# Designing a nanobody against the Ambispora protein 9367_t:CDS:1

The target, 9367_t:CDS:1 from Ambispora, possibly a single domain of it: MADHSPSSSVAQDHWAATWIPASNGQLSPNAFNYYRQHIGRGDYEGGVHPGFIINQGLHIAFRGKEIILKNYQVLSAKICGSLTSVDQAQDQFKWKAFHGEVRPQFNIPLKAGHEKDGKELYIARIRHGNDGYIYGKAGRHLIEGAAYAFLGKEYRALDYEVLVFQDNE

The starting nanobody: QVQLQESGGGLVQAGGSLRLSCKASGITFGKYAFTWYRQAPGKERELVALIFRSGRIYTVDSVKGRFTISRDNVQNTVYLEMNNLKPEDTAVYYCNAKNYRTRSMYWGQGTQVTVSS

Here is the predicted structure of the unmutated complex.
């Protein structure tokens, strides 16, 4: 993973999050953790789709079905400089409520993937049942709201939250 | 009145470099986060890079390592330094300013970048 030393004049990305490859239900060392749940993304049918990681892999919603991918990337903290914890990295983001399709306007969603045709996909979380969240995908093109996987099928939710950048400074 | 004026676009060969500028007037520059977006013909406008008031930056994966956003709070200017340009970087590039406390947002008019193969 180590790069050769770059030129001393090259600006460094101070970005707090990164995507780390993993497989078979495994996580990265500094995985984002929301209520003991973890977010990933994976290649499928020409696109890159966000979802949640549990048991044996990444679970995504795709064309009415739940797909489980053994190889994926984990949303992870990039620990560097003054950023010393996953919590500090997560504090650079917030969950913002949307209804229907994503209309970002003032908000800047974290791009987590794309459809086969390039349309952007964002990380969504959906309250499901009494107290839980399920993590899935949302987009400006997803008129029926967020899509998420549950018990073998794809479901849609008109009310959901998207992970967006936060400027608390 | 608020104005964001982009400049520095043009025609460049693949592998070349450009530096875009976004000069801001009519705002308290230090209270704003700035973003470069781009839009190619027939495509959605997409985020390229973001810089917060603190100087913290985010650059999308497709341009990471090639593009660098920065800000000069004395000159009230935001920059996008673009290196190792590729034909797929061809687009109109837009500057966007956001004040998250007041929820104020402004766009520039855009500057064309064309990368020939």
């Amino acid at each position: 993973m180590a790069d050769h030393s770059p030129s001393s004049s090259v600006a460094q990305d101070h970005w707090a999050a990164t995507w780390i490859p993993a497989s078979n239900g495994q996580l990265s060392p500094n995985a984002f953790n929301y209520y003991r749940q973890h977010i990933g993304r994976g290649d499928y049918e020409g696109g890159v789709h966000p979802g949640f990681i549990i048991n044996q892999g990444l679970h995504i919603a795709f064309r009415g079905k739940e797909i489980i991918l053994k190889n994926y990337q984990v949303l992870s903290a990039k620990i560097c400089g003054s950023l010393t914890s996953v919590d500090q990295a997560q504090d650079q983001f917030k969950w913002k409520a949307f209804h229907g399709e994503v209309r970002p306007q003032f908000n800047i969603p974290l791009k987590a993937g794309h459809e086969k045709d390039g349309k952007e996909l964002y990380i969504a979380r959906i309250r499901h049942g009494n107290d839980g969240y399920i993590y899935g995908k949302a987009g400006r093109h997803l008129i029926e709201g967020a899509a998420y996987a549950f018990l073998g099928k794809e479901y849609r939710a008109l009310d959901y939250e998207v992970l967006v950048f936060q400027d608390n400074e | 009145q608020v104005q964001l004026q982009e400049s520095g676009g043009g025609l460049v060969q693949a592998g070349g470099s450009l530096r875009l500028s976004c000069k801001a007037s009519g705002i308290t520059f230090g209270k704003y986060a700035f973003t470069w977006y781009r839009q190619a013909p027939g495509k959605e406008r997409e985020l390229v890079a973001l810089i917060f008031r603190s100087g913290r930056i985010y650059t999308v994966d497709s341009v990471k390592g090639r593009f660098t956003i920065s800000r000069d709070n004395v000159q009230n200017t935001v920059y996008l330094e673009m290196n190792n340009l590729k034909p797929e970087d061809t687009a109109v590039y837009y500057c966007n300013a956001k004040n998250y406390r007041t929820r104020s947002m402004y766009w520039g008019q855009g500057t064309q970048v064309t990368v020939s193969s």

Numbering runs sequentially along each chain, not by an antibody scheme. All structures and effects on binding here come from computational prediction, not laboratory measurement.

The site contains a hydrophobic patch formed by target Phe106, Ile108 and Phe165, which the binder meets mainly with its CDR2 and CDR3 loops. CDR2 also reaches target Gln12 to Trp15 and the target's acidic tail, Asp167 to Glu169. In the binder's framework, Glu44 and Asp61 form salt bridges with target Arg140 and Arg41, respectively.

The starting nanobody is our first lead, and each variant is built on the current lead and compared with it.

## 1. L50W + Y58D

Problem. In CDR2, Leu50 rests against target Ile108 and Phe165, and Tyr58 against target Trp15 and Phe165. In your opinion, does L50W + Y58D push predicted affinity up or down?

Solution. Far down, with no reliable binding arrangement. Tryptophan may crowd the patch, while aspartate puts a charge against aromatic rings. Either could be responsible.

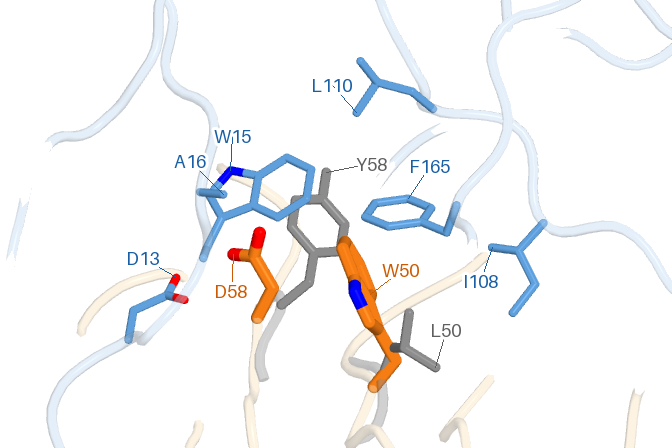
L50W + Y58D overlaid on the lead's pose, with old side chains gray, new ones orange, and target residues, including Trp15, Ile108 and Phe165, blue. Throughout, dashed lines are the polar contacts of just the one model drawn; the text follows the consensus of the predictions, so the two can differ.

## 2. R53M + I57G

Problem. In CDR2, Arg53 hydrogen-bonds to the backbone of target Glu169, and Ile57 touches target Gln12 and His14. Sort R53M + I57G into a bin: predicted stronger, weaker or unchanged.

Solution. Much weaker in the model, which cannot place the binder confidently. Methionine cannot donate arginine's hydrogen bond, and glycine may loosen the loop.

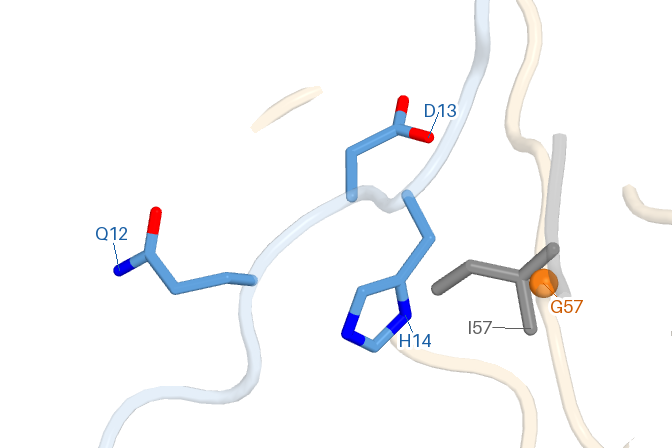
I57G on the lead's pose, beside target Gln12, Asp13 and His14.

## 3. Y100Q + S104E

Problem. In CDR3, Tyr100 lies against target Phe106 and Asp167, while Ser104 only grazes that phenylalanine. Does Y100Q + S104E impair predicted binding?

Solution. Yes, severely, and no convincing complex is predicted. Losing the ring may cost packing, though the added charge could also contribute.

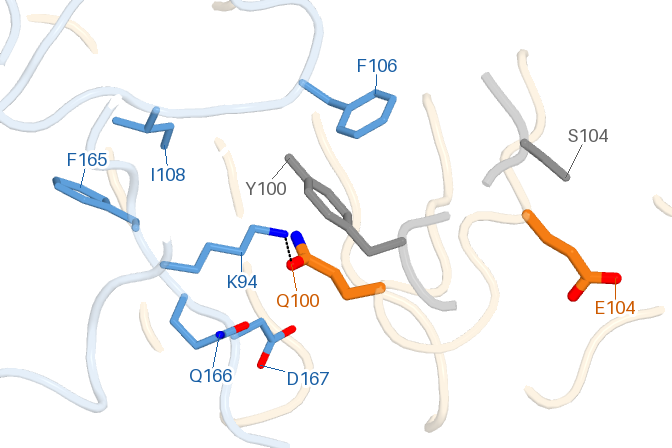
Y100Q + S104E with target Lys94, Phe106 and Asp167.

## 4. F52R + K98W

Problem. Phe52 in CDR2 touches target Glu169, and Lys98 in CDR3 leans on target Phe106. What is the predicted effect of F52R + K98W on binding?

Solution. Negative, and strongly so, with the modelled placement uncertain. Arginine near an acid and tryptophan near a ring both sound reasonable, but perhaps neither fits the available space.

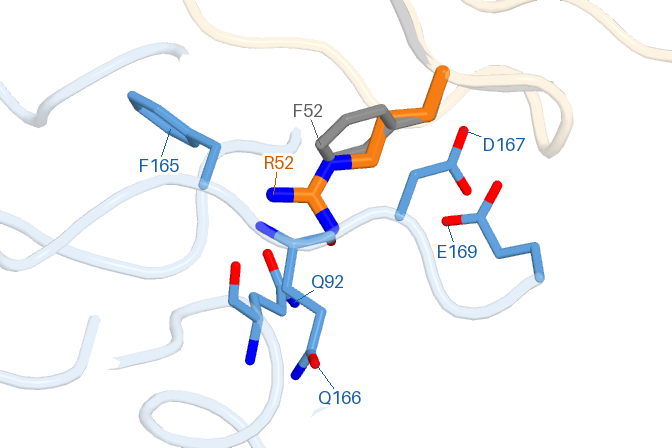
F52R on the lead's pose, near target Phe165, Asp167 and Glu169.

## 5. R53T + Y100Q + R103K

Problem. Binder Arg53 bonds to target Glu169, while CDR3's Tyr100 and Arg103 share target Phe106. True or false: R53T + Y100Q + R103K is predicted to favor binding.

Solution. False; predicted binding is far worse, without a trustworthy pose. Y100Q appears in a second setback, which raises suspicion without isolating it.

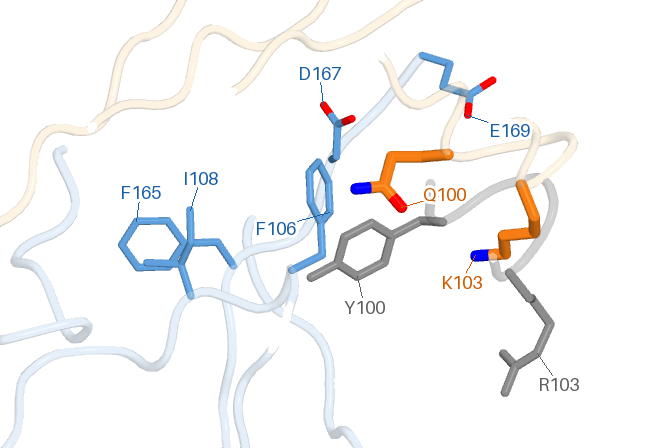
Y100Q + R103K with target Phe106, Ile108 and Asp167.

## 6. A33L + R53T + I57T

Problem. Ala33 in CDR1 has no consistent target contact. Binder Arg53 bonds to target Glu169, and Ile57 touches target Gln12 and His14. Would you expect A33L + R53T + I57T to move affinity up or down?

Solution. Up, by prediction, and this variant becomes the current lead. Binder Leu33 and Thr53 both settle against target Asp167, with Thr53 hydrogen-bonding to it through backbone and side chain. Binder Thr57 makes a backbone-to-backbone hydrogen bond with target Trp15.

Elsewhere, binder Arg56 gains target Ser82 and Leu83, and Tyr100 gains target Gln166. Binder Phe52 and Ser54 release target Glu169, and Lys64 loses its salt bridge to target Asp13. Leucine's reach and threonine's hydroxyl plausibly make target Asp167 a better anchor than the chain's last residue, but no single mutation can take the credit.

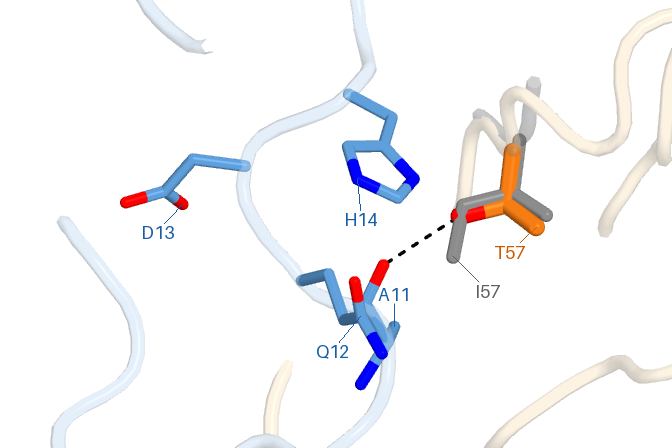
I57T beside target Gln12, Asp13 and His14.

## 7. R56N + Y100Q

Problem. In CDR2, Arg56 now hydrogen-bonds to target Ser82 and the backbone of target His14. Binder Tyr100 covers target Phe106, Gln166 and Asp167. Where does R56N + Y100Q belong: predicted stronger, weaker or unchanged?

Solution. Predicted far weaker, with no dependable docking. Shortening the arginine, removing the ring, or both could explain it.

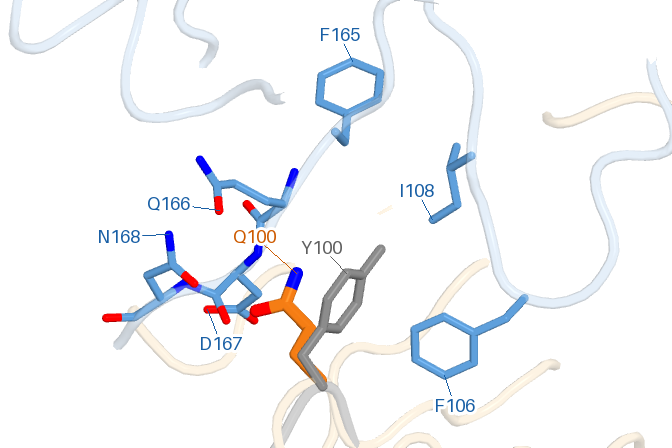
Y100Q on the lead's pose, near target Phe106, Gln166 and Asp167.

## 8. L33I + R56Y + Y58Q

Problem. Binder Leu33 touches target Asp167, Arg56 lies along target His14 and Leu83, and Tyr58 meets target Trp15 and Phe165. Does L33I + R56Y + Y58Q harm modelled binding?

Solution. Yes, greatly, and the model finds no clear fit. Glutamine may cover the target's aromatic residues poorly, although the altered shapes at binder positions 33 and 56 could matter too.

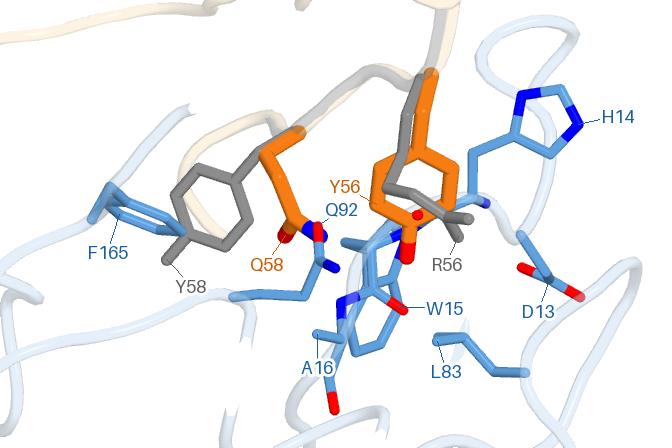
R56Y + Y58Q on the lead's pose, with target His14, Trp15 and Phe165.

## 9. Y100Q + R103K

Problem. Binder Tyr100 and Arg103 both contact target Phe106, and the arginine sits near the like charges of target Lys94 and Lys96. What verdict describes the predicted effect of Y100Q + R103K?

Solution. Negative. The computed loss is large and the pose unresolved. Since lysine keeps the positive charge, the missing ring seems the likelier cause.

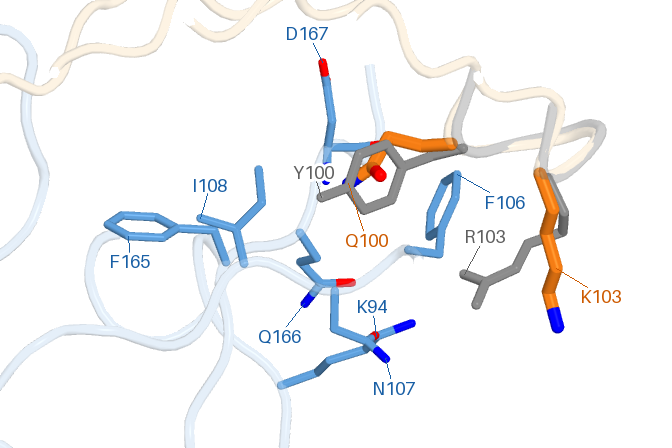
Y100Q + R103K on the lead's pose, with target Lys94, Phe106 and Asp167.

## 10. L50F + F52Q

Problem. Binder Leu50 sits on target Ile108 and Phe165, and Phe52 now on target Phe165 and Asp167. True or false: L50F + F52Q improves predicted binding.

Solution. False; predicted binding drops sharply, leaving no credible complex. Both aromatic replacements tried at position 50 accompany losses, suggesting limited room, but removing the ring at 52 could hurt just as much.

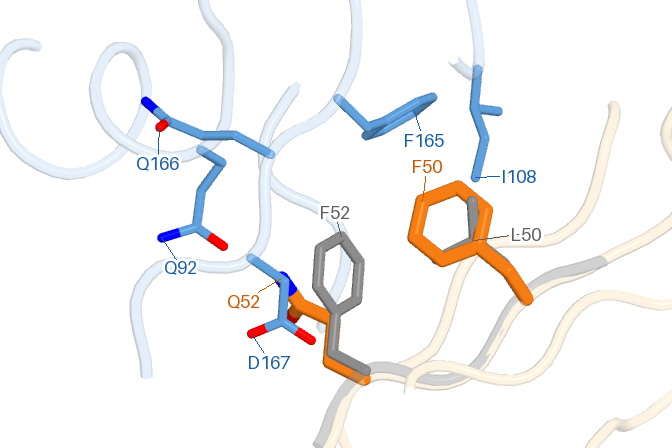
L50F + F52Q on the lead's pose, near target Ile108, Phe165 and Asp167.

## 11. R56N + R101K + M105S

Problem. Binder Arg56 contacts target His14, Ser82 and Leu83. In CDR3, Arg101 has no regular partner, while Met105 rests on target Gln105 and Phe106. Which way do you think R56N + R101K + M105S sends predicted affinity?

Solution. Steeply down, and the binder's modelled position is doubtful. Small, polar serine probably cannot replace methionine against target Phe106, though the three mutations are not separated.

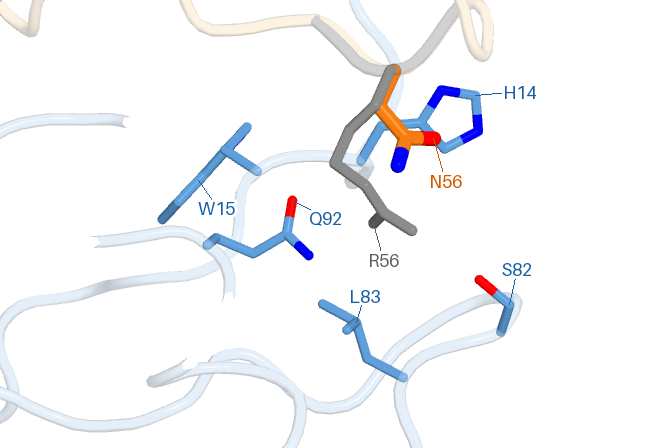
R56N on the lead's pose, beside target His14, Ser82 and Leu83.

## 12. Y58N + S104A

Problem. Binder Tyr58 meets target Trp15 and Phe165, while Ser104 just brushes target Phe106. Classify Y58N + S104A: predicted stronger, weaker or the same?

Solution. Much weaker by prediction, with no settled binding mode. Because the serine touches so little, lost aromatic packing at position 58 is the more natural explanation.

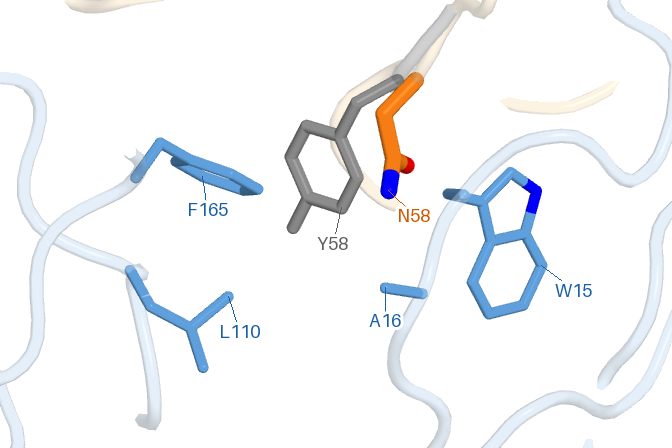
Y58N on the lead's pose, with target Trp15, Leu110 and Phe165.

## 13. Y100Q + M105S

Problem. Binder Tyr100 and Met105 both press on target Phe106. Is Y100Q + M105S expected to impair binding?

Solution. Yes, heavily, and no reliable interface is predicted. Two smaller, polar side chains would likely leave the target's ring poorly covered.

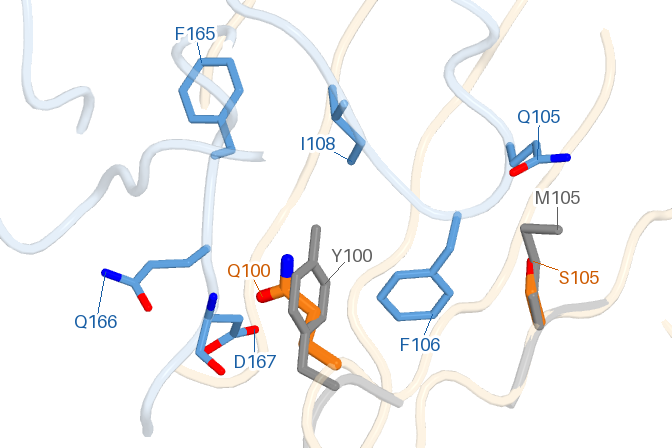
Y100Q + M105S on the lead's pose, near target Gln105, Phe106 and Asp167.

## 14. R56N + R103K

Problem. Binder Arg56 hydrogen-bonds to target His14 and Ser82, while Arg103 touches target Phe106 close to target Lys94 and Lys96. How does R56N + R103K affect predicted binding?

Solution. Positively, and this variant becomes the current lead. Binder Lys103 still touches target Phe106 and stays near target Lys94, but is no longer close to Lys96. Binder Asn56 only skims target Gln12, Asp13, Trp15 and Gln92. Binder Thr57 shifts its backbone hydrogen bond to target His14, and Tyr58 loses contact with target Trp15.

Reduced charge repulsion may help, but the contacts do not fully explain the gain. Both mutations also appear in earlier losing variants, which points toward their companions there as the cause.

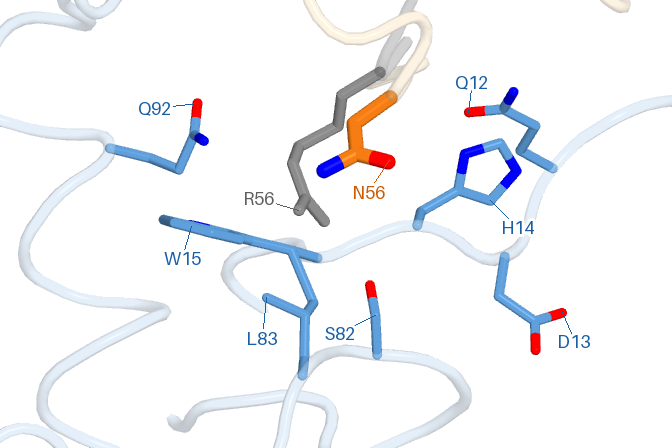
R56N among target Gln12, His14, Trp15 and Gln92.

## 15. F52Y + Y58W

Problem. Binder Phe52 lies against target Phe165 and Asp167, and Tyr58 now against target Leu110 and Phe165. True or false: F52Y + Y58W is predicted to bind better than the current lead.

Solution. False; it is predicted to bind far worse, with no secure placement. Both positions stay aromatic but grow, so size and shape probably matter at one or both.

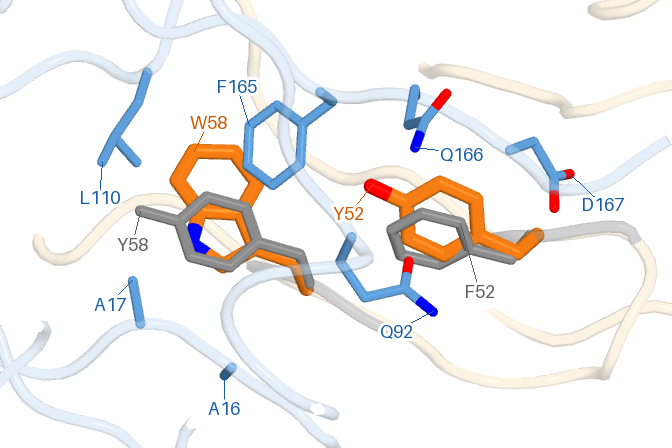
F52Y + Y58W on the lead's pose, with target Leu110, Phe165 and Asp167.

## What this target wants from a binder

The best design is variant 14, which carries A33L + R53T + R56N + I57T + R103K. It is predicted to bind far better than the start, with a confidently modelled interface.

Its sequence: QVQLQESGGGLVQAGGSLRLSCKASGITFGKYLFTWYRQAPGKERELVALIFTSGNTYTVDSVKGRFTISRDNVQNTVYLEMNNLKPEDTAVYYCNAKNYRTKSMYWGQGTQVTVSS

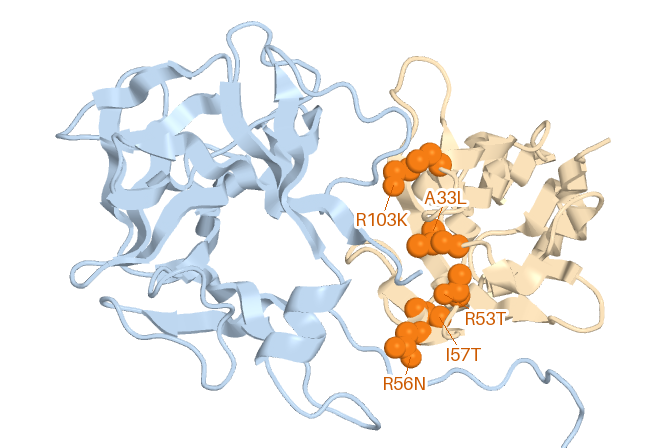
The final complex, with the target pale blue, the binder pale orange, and side chains that differ from the start as orange spheres.

The predictions favor closely fitted cover for the hydrophobic patch. Binder Leu50, Phe52 and Tyr58 surround target Phe165, while binder Tyr100, Met105 and the long chains of Lys98 and Lys103 gather on target Phe106.

At the edges, they favor binder Leu33 and a small hydrogen-bonding Thr53 against target Asp167, together with polar Asn56 and Thr57 near the target's N-terminal stretch. Binder Glu44, Asp61 and Arg101 supply salt bridges to target Arg140, Arg41 and Glu169, respectively.

They disfavor variants that enlarge binder positions 50, 52 or 58, trade the rings at 52, 58 or 100 for polar or charged side chains, or shrink Met105 to serine. Since every variant combines mutations, each of these preferences remains an inference.